Designing a nanobody against a NIPSNAP domain-containing protein

Target, a NIPSNAP domain-containing protein from Pseudomonadota (possibly one domain of it): MTRLVEIRTYRLKPGVAEAFHHAVHTVAVPMLKSRNMDVVAYGHSDHEEATYYLIRSYASRAALEAEQDAFYGSSEWKNGPRAELVDRIETYMNTLIWLSEDAIISMRELNKA

Starting nanobody, numbered sequentially along its chain, as is the target: DVQLVESGGGSVQAGGSLRLSCAASGKTLLLKAMGWFRQAPGKEREGVAAGTRDGERTYYADSVKGRFTVSLDNAENTVYLQMNSLKPEDTALYYCAARDMSTHSLYTEDVFDYWGQGTQVTVSS

The predicted pose of the binder on its target:
Amino acid sequence: MTRLVEIRTYRLKPGVAEAFHHAVHTVAVPMLKSRNMDVVAYGHSDHEEATYYLIRSYASRAALEAEQDAFYGSSEWKNGPRAELVDRIETYMNTLIWLSEDAIISMRELNKA
Amino acid sequence: DVQLVESGGGSVQAGGSLRLSCAASGKTLLLKAMGWFRQAPGKEREGVAAGTRDGERTYYADSVKGRFTVSLDNAENTVYLQMNSLKPEDTALYYCAARDMSTHSLYTEDVFDYWGQGTQVTVSS
């Protein structure tokens, strides 16, 4: 019925938002999805400053920990996009909230054409 | 880039105490947790103690609970390990570690992104 949703927001270095998005969209998100992680939505935020969001869902706190450990500890992440992405980030914040599956379904519309 | 420099290692007799320090420098705003791992000769590296910088979570290995205390000084970007009631089995190379991207694990070495060179702790009986 409910799932744990991580809303991660990034403040990026000036001038890098398009390059950051390109790496997220073409490399990081496909990599996350290939590990069966639920990427709900991601993209540029509606701000003047360079900010970006990534929304993921998990069955529980334990599932979140296990899935993120597997991904961020993987050689594919560490030897792939990590350096490029992390270098562009000034800081970030994670907010964890429990949402219904219906709310998550609606949220996925953020990335539909 | 982040650099981690350990200090405070040395030799002590069983029952003694040592305090390890690790200072982080560089792009420290991304760091979410800091802690300590150790590796004894012929063994795999294991998590010893770690904490989140917001103070919400700490981890201690069962073998050190009640004897070791981890603490973080966010103003100085430094993590400490107070080691009391030391035993010969605590002899190991102690590594400072920090992470940025994983949100929750405090003991899985693969998610720690930055590592010091290690400081030796030797406990004689």

All structures and binding outcomes here are computed predictions, untested by experiment.

1. Problem. The first design makes S102K in the starting nanobody, our initial parent sequence. Ser102, in the binder's CDR3 loop, hydrogen-bonds to Asp69 on a target helix. Is any binding penalty predicted? Solution. Yes, a large one, and the change is dropped. The variant has no reliable modelled placement on the target. Lysine might seem a natural partner for aspartate, but its length or charge may not suit this site.

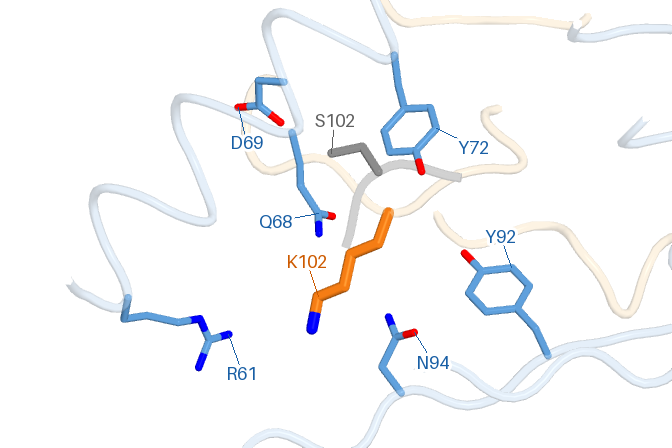
S102K near target Asp69, Tyr72 and Tyr92, with the old side chain gray, the new one orange and target residues blue. Each close-up shows one of several predicted models, with close polar atoms joined by dashes; the discussion ignores those that don't recur across predictions.

2. Problem. Consider R57Q + D110P + V111I. Arg57 in CDR2 has no lasting target contact. In CDR3, Asp110 rests against target Gly73 and hydrogen-bonds through its backbone to Lys78, while Val111 touches target Asp69. Is the binder expected to bind more or less avidly? Solution. Much less avidly, it seems, so the parent sequence stays. No dependable bound arrangement emerges. Proline restricts the backbone and could disturb the bond to Lys78, but the three changes cannot be judged separately.

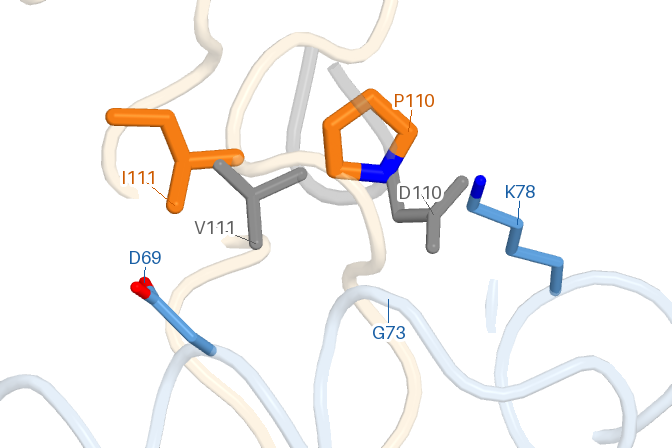
D110P + V111I overlaid on the parent's pose, beside target Asp69, Gly73 and Lys78.

3. Problem. T108F replaces a CDR3 threonine that makes no regular contact with the target. We need a binder at least as good as the parent sequence. Is this one predicted to clear that bar? Solution. No, it falls far short and is discarded. Its position on the target is uncertain. Contacts do not explain this; perhaps the bulky ring alters the loop's shape.

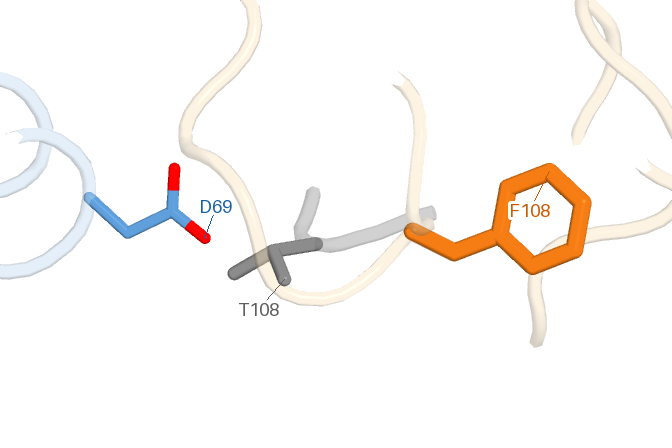
T108F overlaid on the parent's pose, with target Asp69.

4. Problem. S105A removes the hydroxyl from a CDR3 serine that only grazes target Asp69. Predict the direction in which affinity shifts. Solution. Downward; predicted affinity drops sharply, and serine is retained. The complex has no well-defined geometry. So light a contact hardly accounts for the loss, though the hydroxyl may help hold CDR3 in shape.

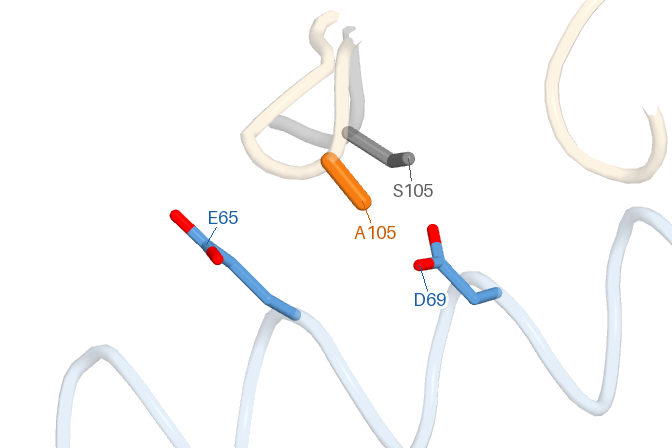
S105A overlaid on the parent's pose, near target Glu65 and Asp69.

5. Problem. Take L29H + S102L + H104N. Leu29 in CDR1 brushes target strand residues Glu90 and Thr91. Ser102 hydrogen-bonds to target Asp69, and His104 lies against the target's helical Arg61, Leu64 and Glu65. Any penalty in modelled binding? Solution. Yes, a clear one, and none of the changes is kept. The binder finds no convincing placement. Leucine cannot make serine's hydrogen bond and asparagine covers less surface than histidine, but any of the three changes could be responsible.

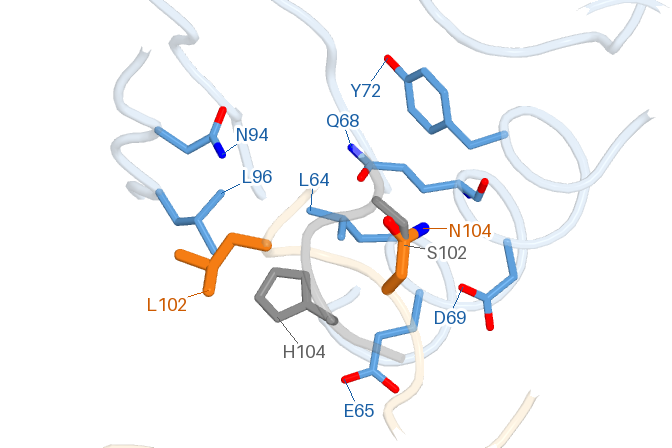
S102L + H104N overlaid on the parent's pose, near target Leu64, Glu65, Asp69 and Tyr72.

6. Problem. S102N + D110N puts two asparagines into CDR3. Ser102 hydrogen-bonds to target Asp69; Asp110 touches target Gly73 and bonds through its backbone to Lys78. Should the binder now bind more or less avidly? Solution. Far more avidly, by prediction, and this becomes the parent sequence. Asn102 sits against target Tyr92 and makes a backbone hydrogen bond to it. Asn110 preserves the aspartate's contacts, and the backbone of binder Phe112 gains a bond to Lys78. Compact, neutral amides seem to suit this loop, although neither change is tested alone.

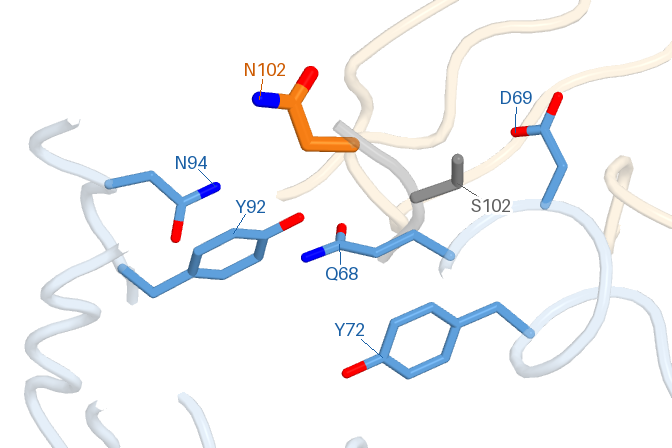
S102N near target Asp69, Tyr72 and Tyr92.

7. Problem. Next comes K27Y + L30W + N110W. In CDR1, Lys27 hydrogen-bonds to the target backbone at Val86, Asp87 and Ile89, close to the like-charged target Lys13. Leu30 lies along target Ile89 through Tyr92, and Asn110 contacts target Gly73 and Lys78. Is the variant expected at least to match the parent sequence? Solution. No, it is predicted to be far weaker and is set aside. No credible complex forms. Tyrosine lacks the ammonium group that can serve several backbone carbonyls at once, and either tryptophan may crowd its site.

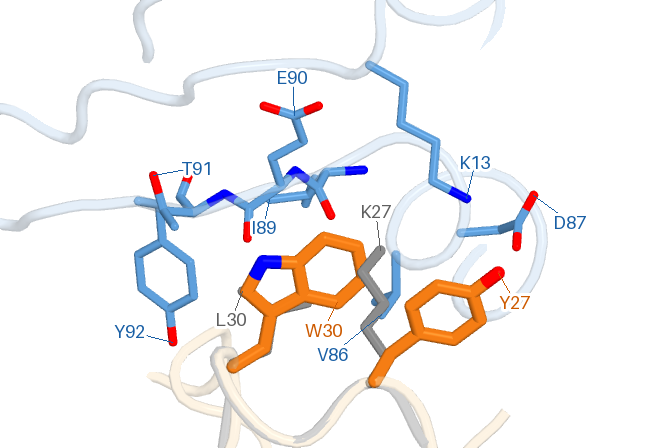
K27Y + L30W overlaid on the parent's pose, with target Lys13, Val86, Asp87, Ile89 and Tyr92.

8. Problem. H104Y replaces a CDR3 histidine that now touches and hydrogen-bonds to target Glu65, with its backbone bonded to target Asp69. Which way does predicted affinity move? Solution. Upward; it likely rises, and this design is the new parent sequence. Tyr104 keeps the Asp69 bond and spreads across target Leu64, Glu65 and Gln68, so broader coverage of the helix plausibly outweighs the lost Glu65 bond. Its neighbours adjust too. Binder Met101 and Asn102 gain hydrogen bonds to target Arg8, Met101 shifts from target Tyr72 to Tyr92, and binder Asp100 and Asn102 lose their backbone bonds to Tyr92.

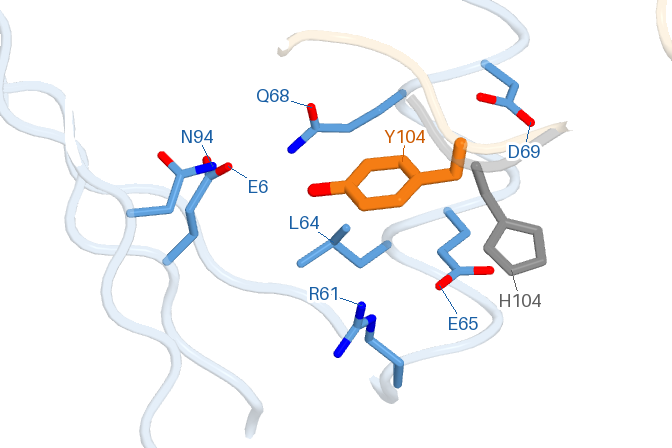
H104Y beside target Leu64, Glu65, Gln68 and Asp69.

9. Problem. Consider L29S + T103G + V111L. Leu29 lightly touches target Glu90 and Thr91. In CDR3, Thr103 rests on target Asp69 and Tyr72, and Val111 on Asp69. Do these changes carry a predicted binding penalty? Solution. None; they bring a bonus, and all three enter the parent sequence. Ser29 and Gly103 make only faint contacts, while Leu111 extends over target Asp69, Tyr72 and Gly73. Binder Arg57 gains a salt bridge to target Glu65, despite nearing the positive Arg61, and binder Asp113 gains one to target Lys78. Asn110 loses a hydrogen bond to the Gly73 backbone. A smaller residue at 103 and a longer one at 111 may seat the loop better, but no single change can be credited.

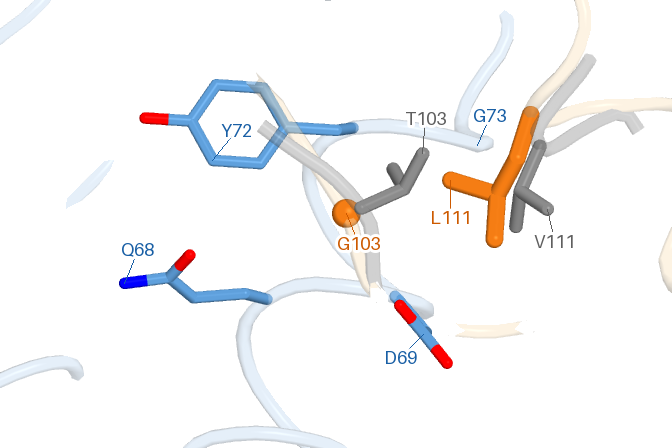
T103G + V111L with target Gln68, Asp69, Tyr72 and Gly73.

10. Problem. K27R + Y104Q alters the lysine bonded to the target backbone at Val86, Asp87 and Ile89, and the tyrosine covering target Leu64, Glu65 and Gln68. Is modelled binding more or less avid? Solution. Less avid, it seems, so both changes are dropped. Arg27 trades the Asp87 backbone bond for a salt bridge to that residue and touches the like-charged Lys13. Gln104 hydrogen-bonds to Gln68. However, binder Arg57 loses its bridge to Glu65, and Leu30 loses contact with target Tyr92. The new polar contacts may not repay these losses and that of the aromatic ring.

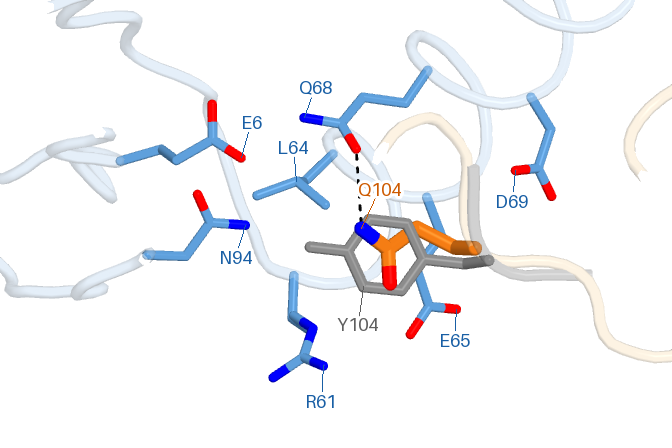
Y104Q beside target Leu64, Glu65, Gln68 and Asp69.

11. Problem. In L30A + R57G + N110R, the outgoing Leu30 touches target Ile89, Thr91 and Tyr92, Arg57 pairs with target Glu65, and Asn110 contacts target Gly73 and Lys78. Is the variant predicted to be at least as good as the parent sequence? Solution. No, it misses by a wide margin and is not kept. Its bound position is unresolved. Plausible causes include reduced nonpolar contact, the deleted salt bridge and a new positive charge near Lys78.

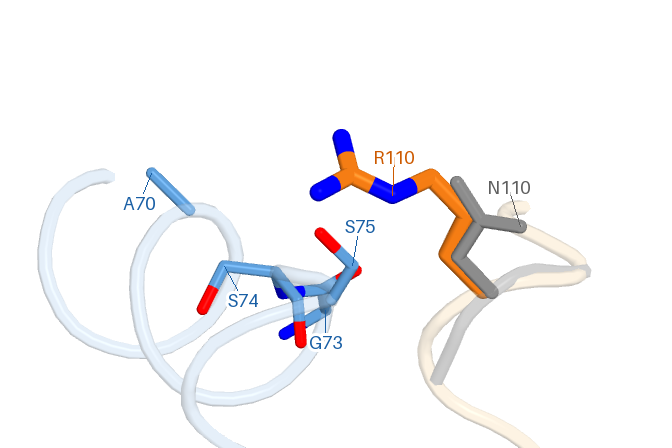
N110R overlaid on the parent's pose, near target Ala70, Gly73, Ser74 and Ser75.

12. Problem. M101F replaces the CDR3 methionine that lies against target Tyr92 and hydrogen-bonds through its backbone to Arg8, both on target strands. Predict the shift in affinity. Solution. Steeply downward in the prediction, so methionine stays. Phe101 touches target Tyr72 and keeps neither earlier contact. Binder Lys32 moves against Tyr92, but the Arg57 salt bridge and Leu111's contact with target Gly73 disappear. A rigid ring probably cannot follow the shape that flexible methionine adopts, and so displaces the loop.

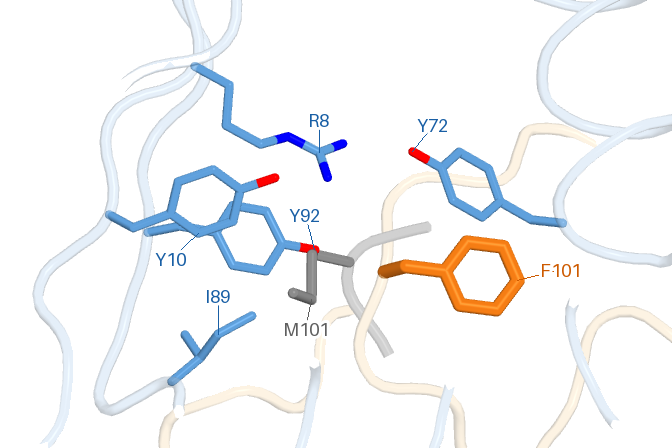
M101F among target Arg8, Tyr10, Tyr72, Ile89 and Tyr92.

13. Problem. K32R changes a CDR1 lysine that just reaches target Tyr92. Is a binding penalty expected? Solution. None is predicted, and no bonus either; the parent sequence stands. Arg32 leans on Tyr92 and hydrogen-bonds to it. The added contact may be offset by the cost of immobilizing and partly burying a charged side chain.

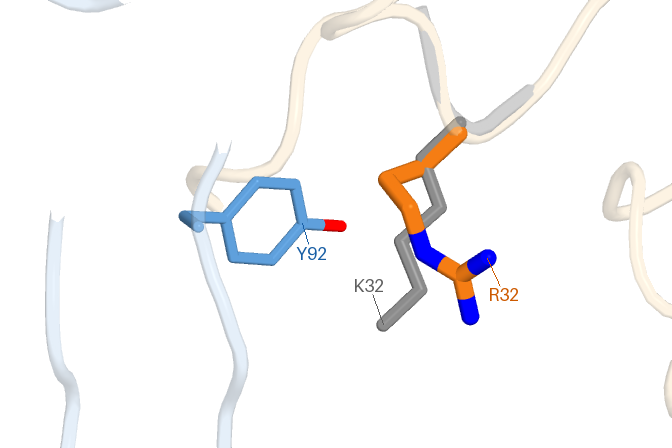
K32R beside target Tyr92.

14. Problem. Take K27L + M101K + L111K. Lys27 bonds to the target backbone at Val86, Asp87 and Ile89, Met101 contacts target Arg8 and Tyr92, and Leu111 covers target Asp69, Tyr72 and Gly73. Is the binder predicted to bind more or less avidly? Solution. Far less avidly, it appears, and the design is discarded. It settles into no trustworthy arrangement. Leucine's side chain cannot donate hydrogen bonds, and the two lysines put charge where nonpolar groups sat, one near Arg8. Any of these could contribute.

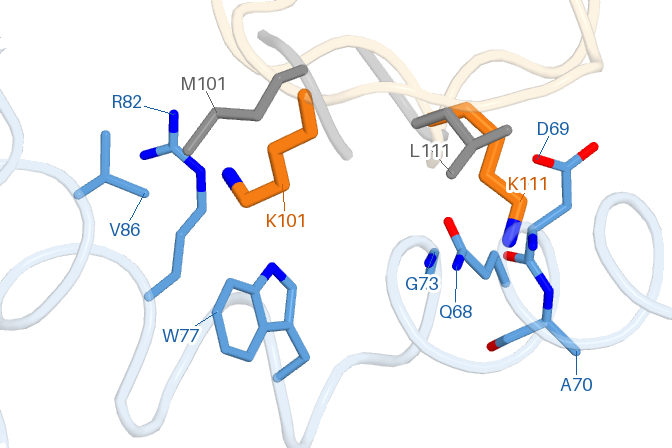
M101K + L111K overlaid on the parent's pose, near target Asp69, Gly73, Trp77 and Arg82.

15. Problem. N102R replaces the asparagine that now hydrogen-bonds to target Arg8 and rests against Tyr72. Does predicted binding reach the standard of the parent sequence? Solution. No, it falls well below, and asparagine remains. Arg102 reaches target Tyr72 and Trp77, but the hydrogen bond gives way to a like charge beside Arg8. Together with S102K, this suggests that long, positive side chains are poorly suited here.

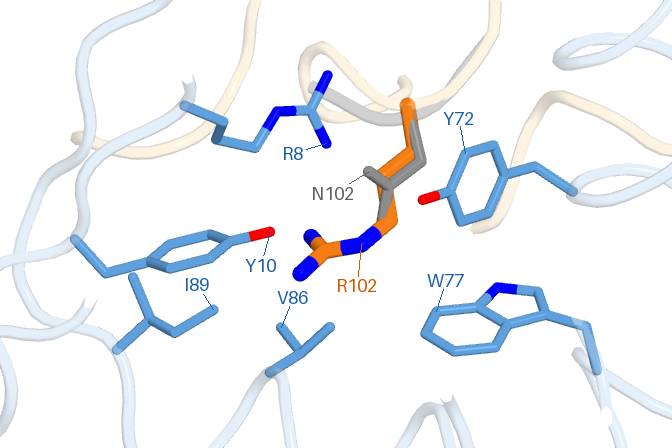
N102R among target Arg8, Tyr72, Trp77 and Val86.

16. Problem. S29G removes a CDR1 side chain that skims target Glu90. In which direction should affinity shift? Solution. Neither; predicted affinity is essentially unchanged, and serine stays. Gly29 makes no lasting target contact, while binder Met101 picks up one with target Ile89. Serine's side chain probably contributes little.

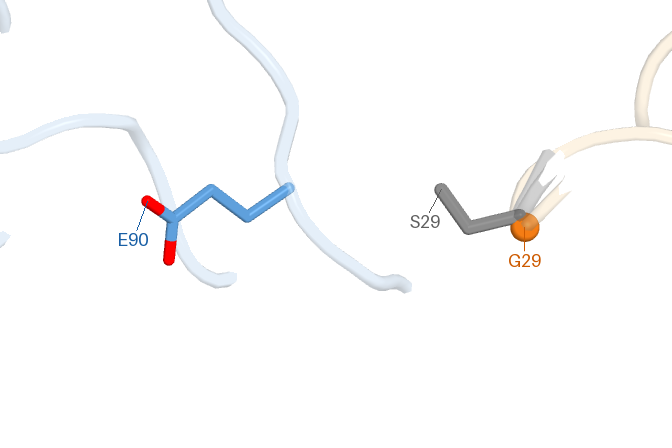
S29G near target Glu90.

17. Problem. Consider N110T + F112W + Y114F, all in CDR3. Asn110 contacts target Gly73 and Lys78, Phe112 grazes Lys78, and Tyr114 hydrogen-bonds to target Arg82. Any predicted penalty? Solution. Yes, a clear one, so the parent sequence is unchanged. Thr110 keeps the old contacts and adds a bond to the Gly73 backbone, Trp112 still only grazes Lys78, and Phe114 loses the Arg82 bond. That loss is a candidate cause, but threonine or tryptophan could equally be straining the loop.

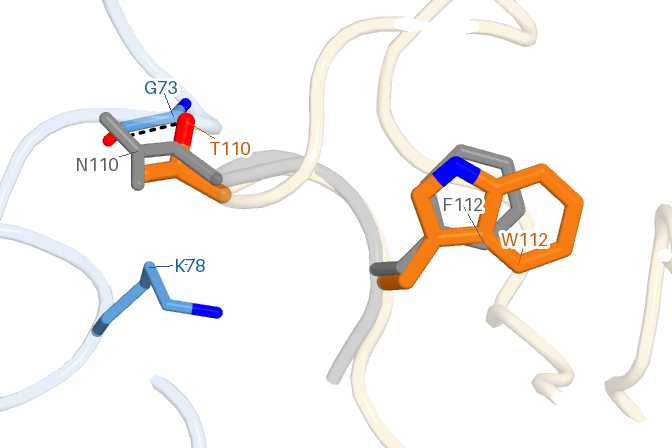
N110T + F112W beside target Gly73 and Lys78.

18. Problem. Y114V on its own replaces the tyrosine that hydrogen-bonds to target Arg82. Is modelled binding more or less avid? Solution. Apparently neither; predicted binding looks unchanged, and tyrosine is kept. Val114 has no persistent target contact, and binder Asp1 comes near the like-charged target Asp87. The Arg82 hydrogen bond thus seems dispensable, making its loss an unlikely sole cause of the drop in design 17.

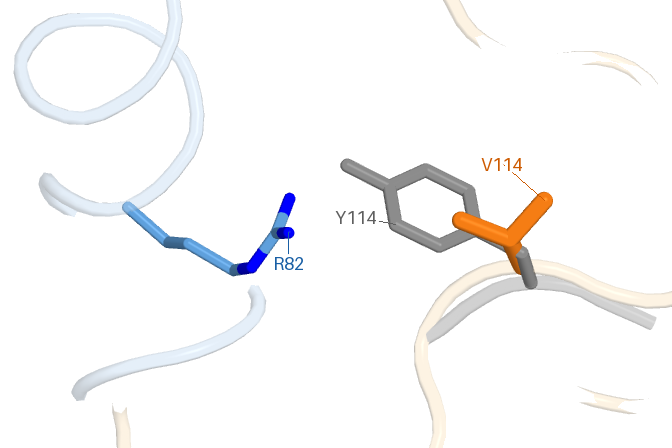
Y114V near target Arg82.

The best overall is design 9, carrying L29S + S102N + T103G + H104Y + D110N + V111L. Its modelled interface is well defined, and it is predicted to bind far better than the starting nanobody.

Final sequence: DVQLVESGGGSVQAGGSLRLSCAASGKTSLLKAMGWFRQAPGKEREGVAAGTRDGERTYYADSVKGRFTVSLDNAENTVYLQMNSLKPEDTALYYCAARDMNGYSLYTENLFDYWGQGTQVTVSS

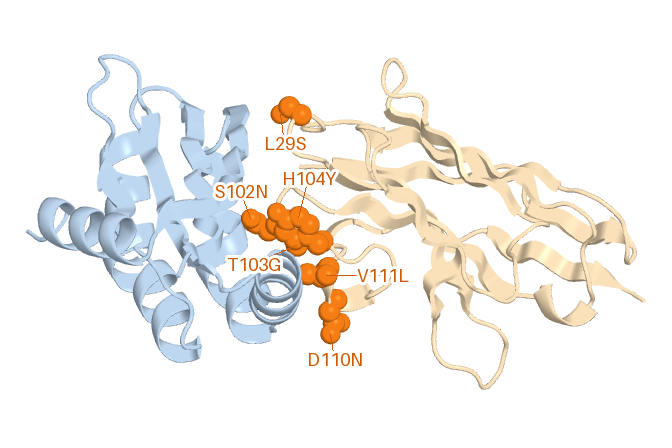
The whole final complex, with the target pale blue, the binder pale orange and side chains that differ from the start as orange spheres.

The predictions favor a binder whose CDR3 spans the target's helical face and adjacent strands. They prefer flexible, nonpolar Met101 against target Tyr92, compact, neutral Asn102 by target Arg8 and Tyr72, aromatic Tyr104 over target Leu64, Glu65 and Gln68, and serine at 105 by target Asp69. Gly103, Asn110 and Leu111 accompany the predicted gains, though only in combined changes.

Around this core, the favored design pairs binder Asp100 with target Arg82, Asp113 with target Lys78 and Arg82, and Arg57 with target Glu65. In CDR1, it retains Lys27 as a donor to the target backbone and nonpolar Leu30 against the strand. Binder positions 29, 32 and 114 tolerate the single changes tried. The predictions disfavor long, positive side chains at 102, phenylalanine at 101 or 108, and alanine at 105, and they do not reliably reward an extra hydrogen bond or salt bridge.